# Reading a nanobody interface on a CENP-V/GFA domain-containing protein

How does the starting design sit on its target? The target is a CENP-V/GFA domain-containing protein from Rhodobacterales, and the binder is a nanobody. Every structure and outcome here is computed; none is measured. Residue numbers run sequentially along each chain.

Target sequence: MTQKYSGGCKCGNISYTVNGEVQWKVSCHCNWCQTSSGAAFRTFVLFNESDLEISGDTLKSYEDNGTEHGRPMINQFCSECGTQLGIKVPSMDARHIALGTLDQRKEIEIKDNIWWQESLDFVSFPSNSDVYKTGFWNGTGERILKP

Starting nanobody: DVQLVESGGGLVQAGGSLRVSCAASGRITDDSAMGWFRQAPGKEREFVAAIDLKHGITYYADSVKGRFTISRDSAKNTVYLQMNSLKPEDTAVYYCAATTDYDMWDFDDEDVYQYWGQGTQVTVSS

Computed backbone of the complex, before any changes:
Amino acid sequence: MTQKYSGGCKCGNISYTVNGEVQWKVSCHCNWCQTSSGAAFRTFVLFNESDLEISGDTLKSYEDNGTEHGRPMINQFCSECGTQLGIKVPSMDARHIALGTLDQRKEIEIKDNIWWQESLDFVSFPSNSDVYKTGFWNGTGERILKP
Amino acid sequence: DVQLVESGGGLVQAGGSLRVSCAASGRITDDSAMGWFRQAPGKEREFVAAIDLKHGITYYADSVKGRFTISRDSAKNTVYLQMNSLKPEDTAVYYCAATTDYDMWDFDDEDVYQYWGQGTQVTVSS
Repeated sequence: MTQKYSGGCKCGNISYTVNGEVQWKVSCHCNWCQTSSGAAFRTFVLFNESDLEISGDTLKSYEDNGTEHGRPMINQFCSECGTQLGIKVPSMDARHIALGTLDQRKEIEIKDNIWWQESLDFVSFPSNSDVYKTGFWNGTGERILKP
Repeated sequence: DVQLVESGGGLVQAGGSLRVSCAASGRITDDSAMGWFRQAPGKEREFVAAIDLKHGITYYADSVKGRFTISRDSAKNTVYLQMNSLKPEDTAVYYCAATTDYDMWDFDDEDVYQYWGQGTQVTVSS
């Protein structure tokens, strides 16, 4: 079995490996992603849960049962250094890994931007990006550029 | 102008397996999601499973996870629901649904699905 991806938190207490391919890579601009991260948007690389192995005893979860979208979302982070590792969506087979924690992050090109209707005005994206008003598949996007 | 037609329902003994399918007529693009809902007599319709056609990401209700598998035929706009280890509680009319507008927040919300089939009956005997 060959490890394809790896990463971890800033302090090194949490590490993970992935033996599998990237399923999807996306930036989400929704209000929940902004507030839950304290950033202008969150960027994720999705892997199958079964391909992901996480170790470290500082991994902590916060389950937000009152999300504005009406479902529980689980934020995972390092309790020692605060690094946000990603999100679990309980019914989903994929795991959202925060791009900034991935060792191979410079090899990842993000072309999909979802929930653009909630994006902050100063945010822009490369000209070859796809931009969606809400979820994956297009309500009407407020697109600056589309390939 | 999209029509969904379910098939493959029937009667099966508890512990058995059954495969239902949903064929789309009209234009279903790879930027769509398709899924399954079910409704037992006297109960509200509930989410079963969904798959996004572009990335193949699958979603399952807790009650079926590990027993049911949703899959797609990329060439023919058809999705399948393989139902294993069936229980009498799985008895319901199974509806296929499709949408071009969902994400991780609302994949199980029937209100976001734009197209619906007529349903196929699955009956699991004790």

In the model, CDR2 and CDR3 do most of the work. Binder I57 and H55 pack on target W24, Y59 on M92, and D52 and Y102 on W137. Deeper in CDR3, M104 meets M73 and V89, W105 lies among H69, R71, M73 and W115, and D108 forms a salt bridge with R71. The backbones of T58 and Y60 pair with D93 and S91. This design is the first parent; a mutant replaces it only when its predicted binding is stronger.

## CDR1 and the R71 side of CDR3

What happens when D31E in CDR1 joins F107R in CDR3?

Result: D31E/F107R is strongly disfavored by the calculation, and the parent stays. D31 only grazes target W137, while F107 packs on R71 and S91. Neither new residue has a confident placement. R107 probably suffers from bringing a positive charge beside R71.

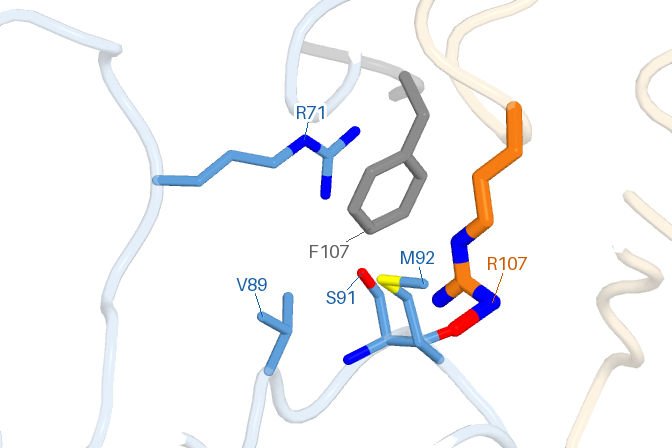
F107R near target R71, V89, S91 and M92, with the old side chain gray, the new one orange and the target blue. In every panel, a dashed line is a polar contact in that particular model; the discussion ignores those that don't recur across predictions.

Does a gentler change at the same place, F107Y with D101H, behave differently?

Result: Predicted binding is essentially unchanged, so D101H/F107Y is not carried forward. Y107 keeps the packing on R71 and S91 and adds hydrogen bonds to both. H101 trades light contacts with W137, N138 and G139 for one with T140. The contacts don't explain why the added bonds bring no gain.

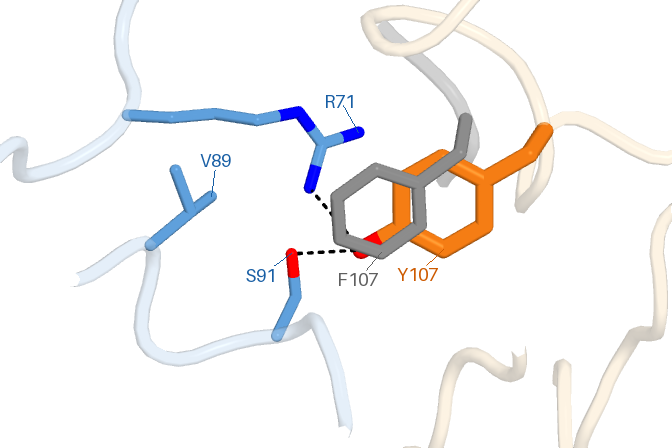
F107Y beside target R71, V89 and S91.

## CDR2 and CDR3 around W137

Can D52S and I57F in CDR2 be combined with Y102L in CDR3?

Result: A large predicted loss follows for D52S/I57F/Y102L, and the parent stands. D52 and Y102 both pack on W137, and I57 packs on W24 and M92; the mutant has no reliable placement for their replacements. Losing the aromatic ring at 102 may contribute, but the three mutations are not separated.

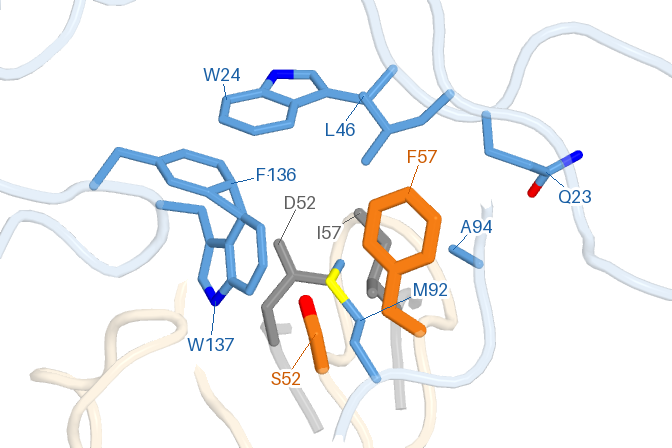
I57F and D52S near target Q23, W24, L46, M92, A94, F136 and W137.

How does the interface respond to Y59I in CDR2 with W105V in CDR3?

Result: Predicted binding is weaker, and Y59I/W105V is dropped. Y59 packs on M92; W105 packs on H69, R71, M73 and W115, and its backbone hydrogen-bonds to R71. Valine is much smaller than tryptophan and probably cannot fill that space. The new contacts remain uncertain.

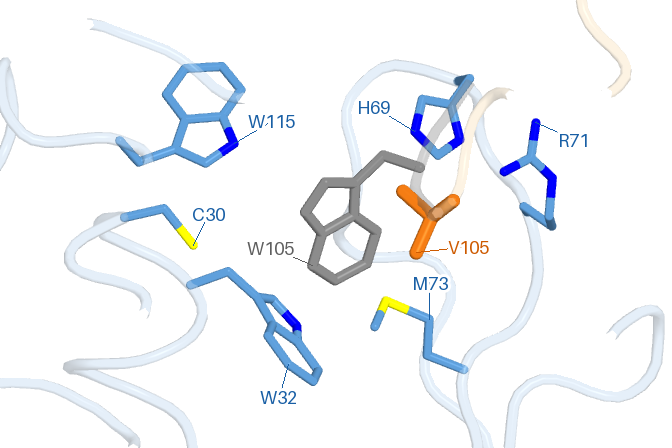
W105V among target C30, W32, H69, R71, M73 and W115.

What do Y102I and D108W do together in CDR3?

Result: Y102I/D108W is expected to reduce affinity greatly, so the parent is kept. The parent has Y102 against W137 and D108 in a salt bridge with R71. No trustworthy arrangement replaces them. Isoleucine has no aromatic ring to offer W137, a likely part of the problem.

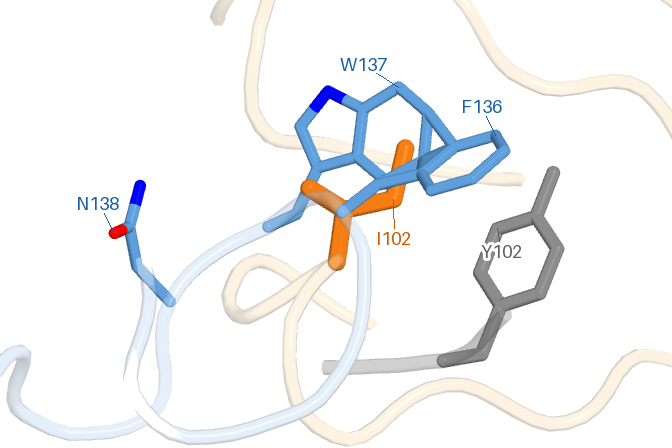
Y102I, laid onto the parent's pose, near target F136, W137 and N138.

Is there room for S32N in CDR1, D52R in CDR2 and D103E in CDR3?

Result: The calculation heavily disfavors S32N/D52R/D103E, and nothing is carried forward. S32 has no steady contact, D52 packs on W137, and D103 packs on G135 and F136. E103 keeps the charge but is longer, which may crowd its neighbors. The new positions are too uncertain to assign blame.

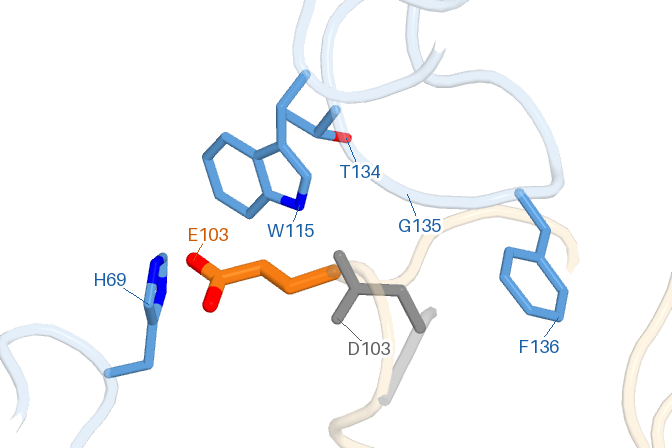
D103E, laid onto the parent's pose, near target H69, W115, T134, G135 and F136.

What if D31Y in CDR1 accompanies Y102R and D103N in CDR3?

Result: D31Y/Y102R/D103N shows a predicted loss, and the parent remains. The original D31 touches W137 lightly, Y102 packs on it, and D103 packs on G135 and F136. None of the replacements is placed with confidence. R102 gives up the aromatic ring facing W137, a plausible cost.

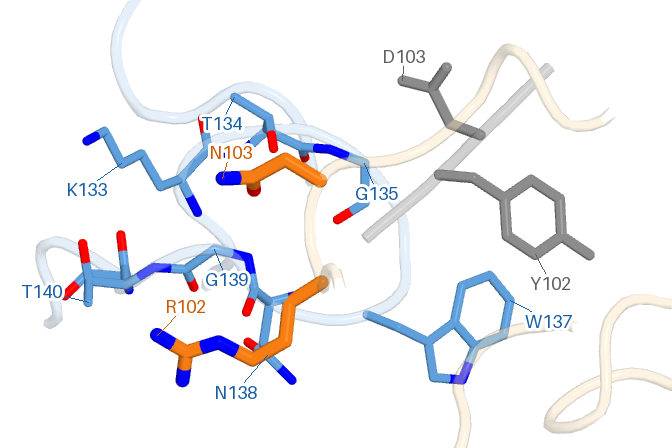
Y102R and D103N, laid onto the parent's pose, near target K133, T134, G135, W137, N138, G139, T140 and G141.

How does H55R in CDR2 fare with D101N and Y102F in CDR3?

Result: Predicted binding is stronger, and H55R/D101N/Y102F becomes the parent. R55 loses H55's hydrogen bond to W24 but still packs there and gains a salt bridge with target D112. That opposite-charge pairing may help, though it is not isolated. N101 and F102 make only light contacts. I57 gains Q23 but loses M92, and W105 adds T67.

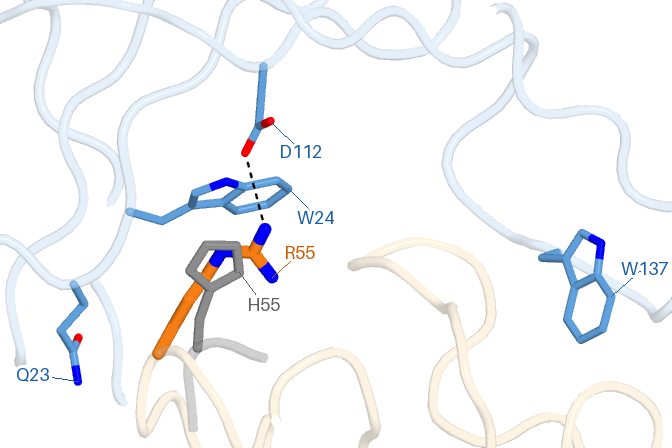
H55R near target Q23, W24, D112 and W137.

## The M92 and W24 side of CDR2, with CDR3 alongside

Does Y59H in CDR2, paired with Q114K at the end of CDR3, suit the new parent?

Result: Y59H/Q114K brings a large predicted loss and is set aside. Y59 packs on M92, whereas Q114 has no steady target contact. Histidine is smaller and more polar than tyrosine, which may suit M92 poorly. Neither replacement settles convincingly.

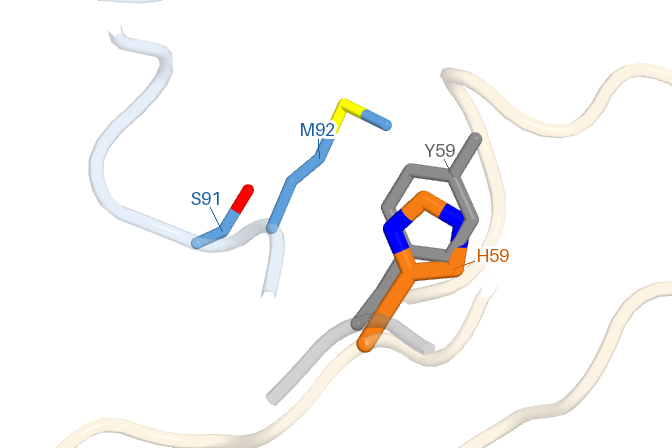
Y59H beside target S91 and M92.

What follows from R55K and Y59H in CDR2 plus M104L in CDR3?

Result: R55K/Y59H/M104L is expected to reduce affinity sharply; the parent holds. R55 packs on W24 and pairs with D112, Y59 packs on M92, and M104 packs on M73 while its backbone bonds to R71. K55 retains the positive charge, so charge loss at 55 cannot be the reason. Polar H59 against M92 again looks a likely contributor.

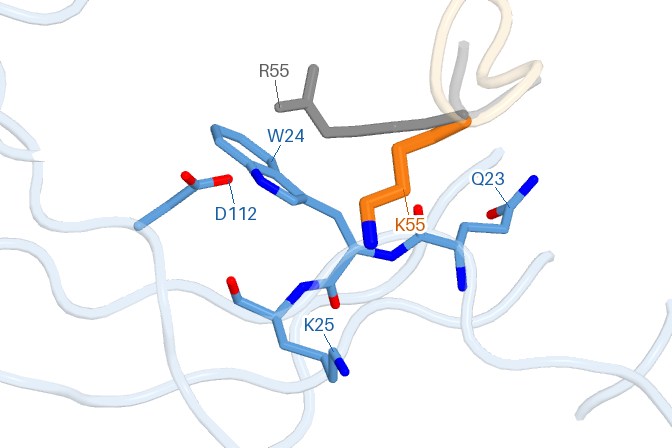
R55K, laid onto the parent's pose, near target Q23, W24, K25 and D112.

Can CDR3 take N101W together with F107K?

Result: Predicted binding is far weaker for N101W/F107K, which is not kept. N101 touches F136 and W137 lightly; F107 packs on R71 and S91. The replacements lack a dependable position. Like arginine, K107 would put a positive charge near R71, a probable source of repulsion.

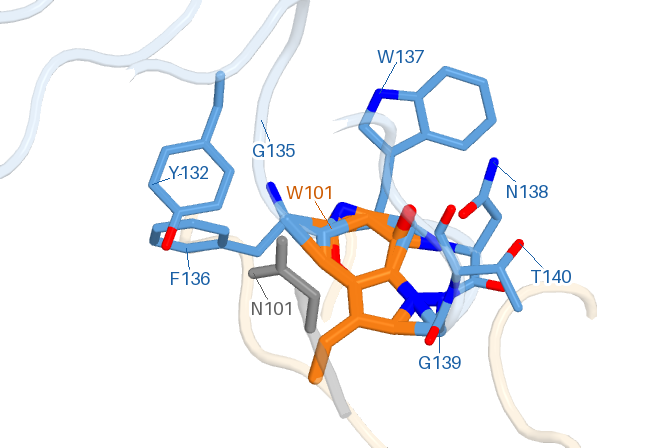
N101W near target Y132, G135, F136, W137, N138, G139 and T140.

What changes when R55Y in CDR2 meets D106R in CDR3?

Result: The calculation sees no real difference, so the parent keeps its place over R55Y/D106R. Y55 hydrogen-bonds to W24 and D112 and packs on W24, F136 and W137, while R106 brushes R71. The binder shifts: K54 reaches F136 and I57 reaches M92 and W137, but Y60 loses its backbone bonds to S91 and D103 loses G135. Gains and losses may simply offset.

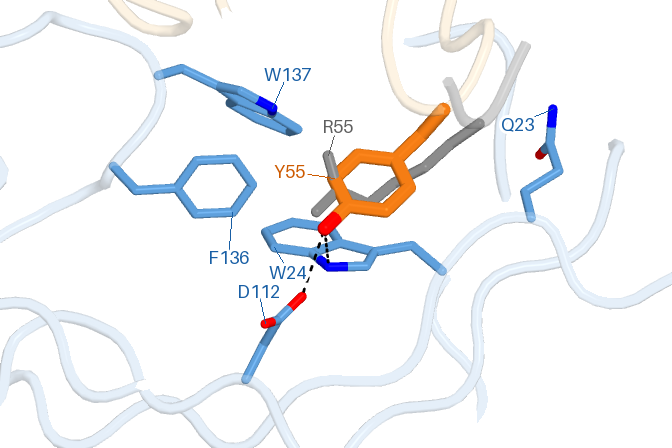
R55Y near target Q23, W24, D112, F136 and W137.

How does R55N fare with T58Y, also in CDR2, and V112M in CDR3?

Result: R55N/T58Y/V112M is disfavored, and the parent continues. N55 still packs on W24 but loses the salt bridge with target D112, which an uncharged side chain cannot replace; that may cost affinity in the model. Y58 keeps the backbone pairing with D93 but not T58's side-chain bond. Binder residue 112 has no steady contact before or after. In the shifted pose, M104 gains M92 but loses its backbone bond to R71, I57 loses Q23, and Y60 loses one backbone bond to S91.

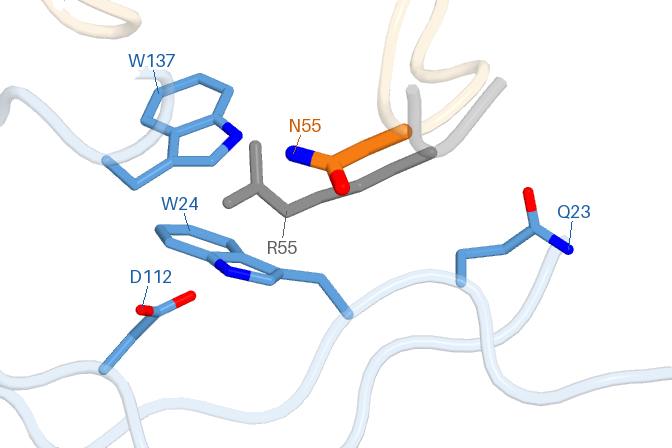
R55N near target Q23, W24, D112 and W137.

Do Y59S in CDR2 and D108P in CDR3 work as a pair?

Result: A predicted loss counts against Y59S/D108P, leaving the parent in place. Y59 packs on M92, and D108 forms a salt bridge with R71. Serine is small and polar, probably too little to cover M92. The replacements' own contacts are unclear.

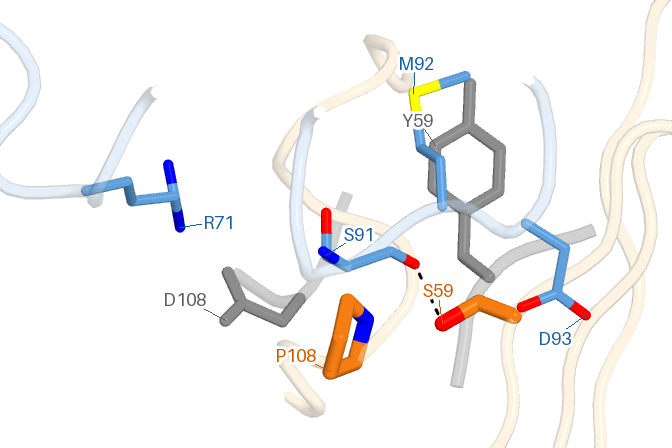
Y59S and D108P near target R71, S91, M92 and D93.

What about two positive charges, Y59R in CDR2 and D103K in CDR3?

Result: Y59R/D103K is very strongly disfavored by the calculation and goes no further. Y59 packs on M92; D103 packs on G135 and hydrogen-bonds to W115 and the backbone of G135. The model finds no secure home for either new side chain. A charged R59 is likely a poor match for M92, though K103 may matter as much.

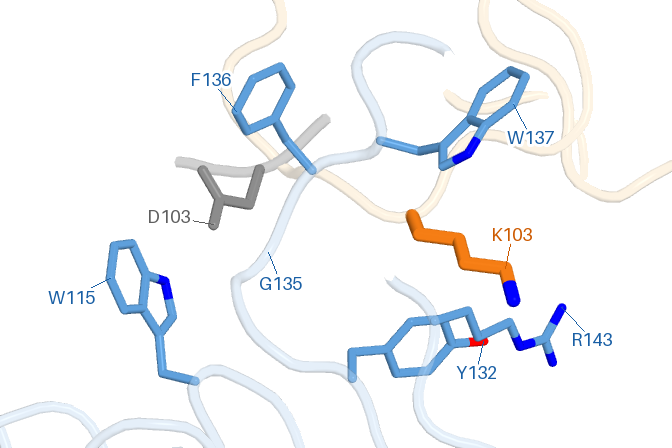
D103K, laid onto the parent's pose, near target W115, Y132, G135, F136, W137 and R143.

## The later part of CDR3 and the backbone-paired edge of CDR2

What does CDR3 do with F107L and V112I?

Result: F107L/V112I is favored and becomes the parent. L107 gives up F107's packing on R71 and S91, and I112, like V112, has no steady contact. Elsewhere I57 gains M92, Y59 gains S91 and M104 gains W24, while Y60 and M104 each lose a backbone bond, to S91 and R71, and K65 loses its bond to P90's backbone. The added packing may compensate, but the contacts don't fully explain the gain.

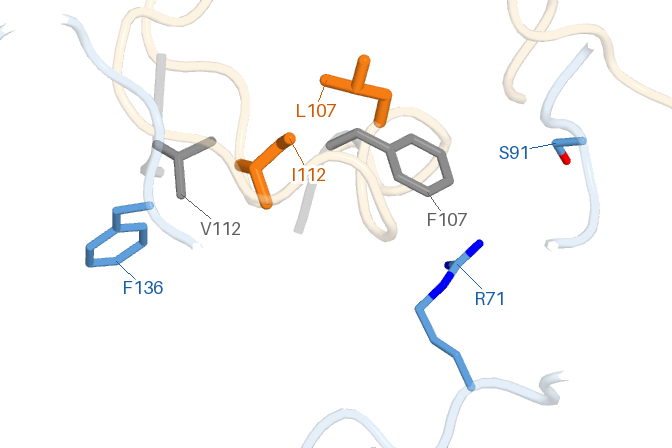
F107L and V112I near target R71, S91 and F136.

Can D106T and D108P replace two acidic residues in CDR3?

Result: D106T/D108P is expected to enhance affinity and is carried forward. Both aspartates form salt bridges with R71 in this parent, and D108 also bonds to and packs on S91. T106 makes no steady contact and P108 only skims S91. M104 gains V89 and W137 but loses W24; W105 gains R71, and D103 loses G135. The new packing perhaps outweighs the lost charge pairs.

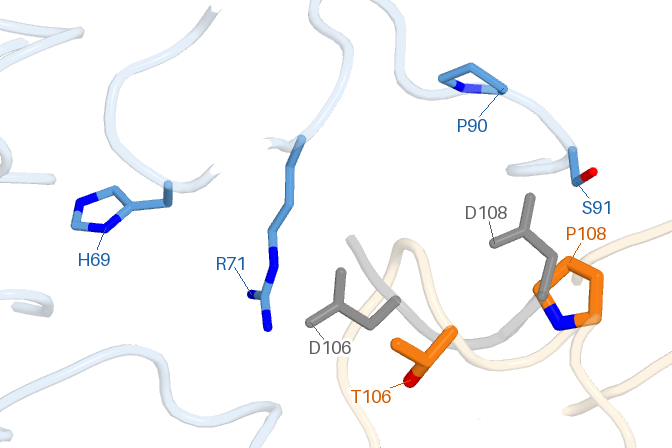
D108P and D106T near target H69, R71, P90 and S91.

How do T58G and Y59F affect CDR2?

Result: Predicted binding is stronger again, and T58G/Y59F becomes the parent. G58 preserves the backbone pairing with D93, and F59 preserves the packing on S91 and M92. R55 loses W24 but gains hydrogen bonds to N138 and Q23's backbone, and I57 adds L46. The less polar ring of F59 may suit M92 better, though T58G could also contribute.

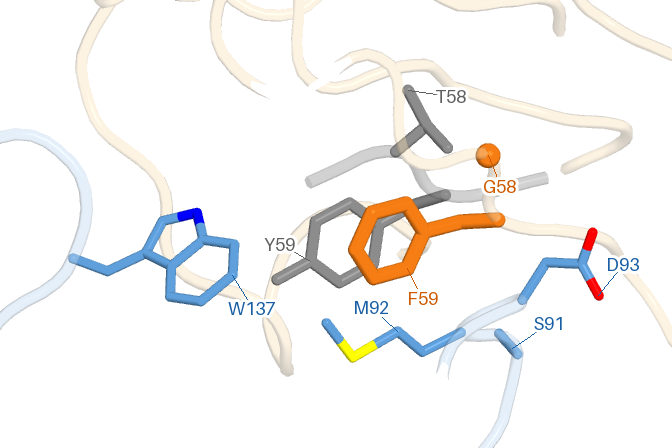
Y59F and T58G near target S91, M92, D93 and W137.

This mutant is the overall best, with predicted binding far stronger than the starting design's.

Final nanobody: DVQLVESGGGLVQAGGSLRVSCAASGRITDDSAMGWFRQAPGKEREFVAAIDLKRGIGFYADSVKGRFTISRDSAKNTVYLQMNSLKPEDTAVYYCAATTNFDMWTLPDEDIYQYWGQGTQVTVSS

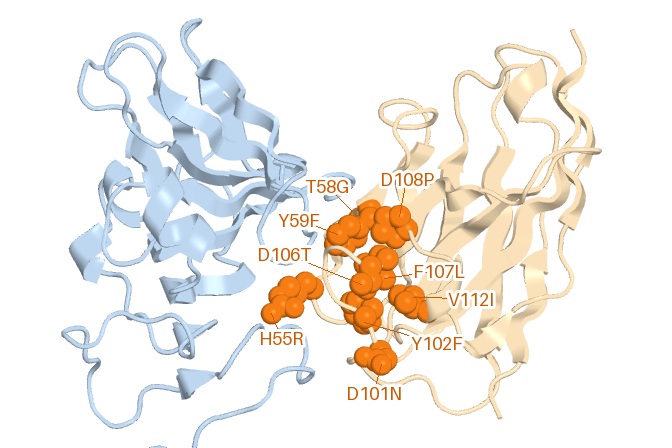
The whole final complex, with the target pale blue, the binder pale orange and the side chains changed from the start as orange spheres.

## What this target wants from a binder

The predictions favor a greasy, aromatic center with selected polar contacts around it. In the final model, I57 packs on Q23, L46, M92 and A94, M104 on W24, V89, M92, H96 and W137, and W105 on R71, P72, M73 and V89. A large aromatic at 105 looks worth keeping. At 59, the predictions favor an aromatic ring against M92, with phenylalanine in the best design; isoleucine, histidine, serine and arginine all appear in weaker mutants. At 102, tyrosine or phenylalanine is the safer choice near W137.

R55 offers useful polar reach, finally to Q23 and N138, but tyrosine is tolerated in one combination. D52 bonds to W137 and N138, and D103 forms a salt bridge with R71; every change tried at either position accompanies a predicted loss, always alongside other mutations. The backbone pairings of residues 58 and 60 with D93 and S91 also persist, and glycine at 58 is compatible with them.

Lysine or arginine at 107 is best avoided near R71, whereas leucine is acceptable without touching the target. Acidic residues at 106 and 108 are not essential: their replacement succeeds as a pair, although D108P accompanies a loss when joined to Y59S. Because most mutations arrive together, these preferences are guides for further designs, not isolated effects.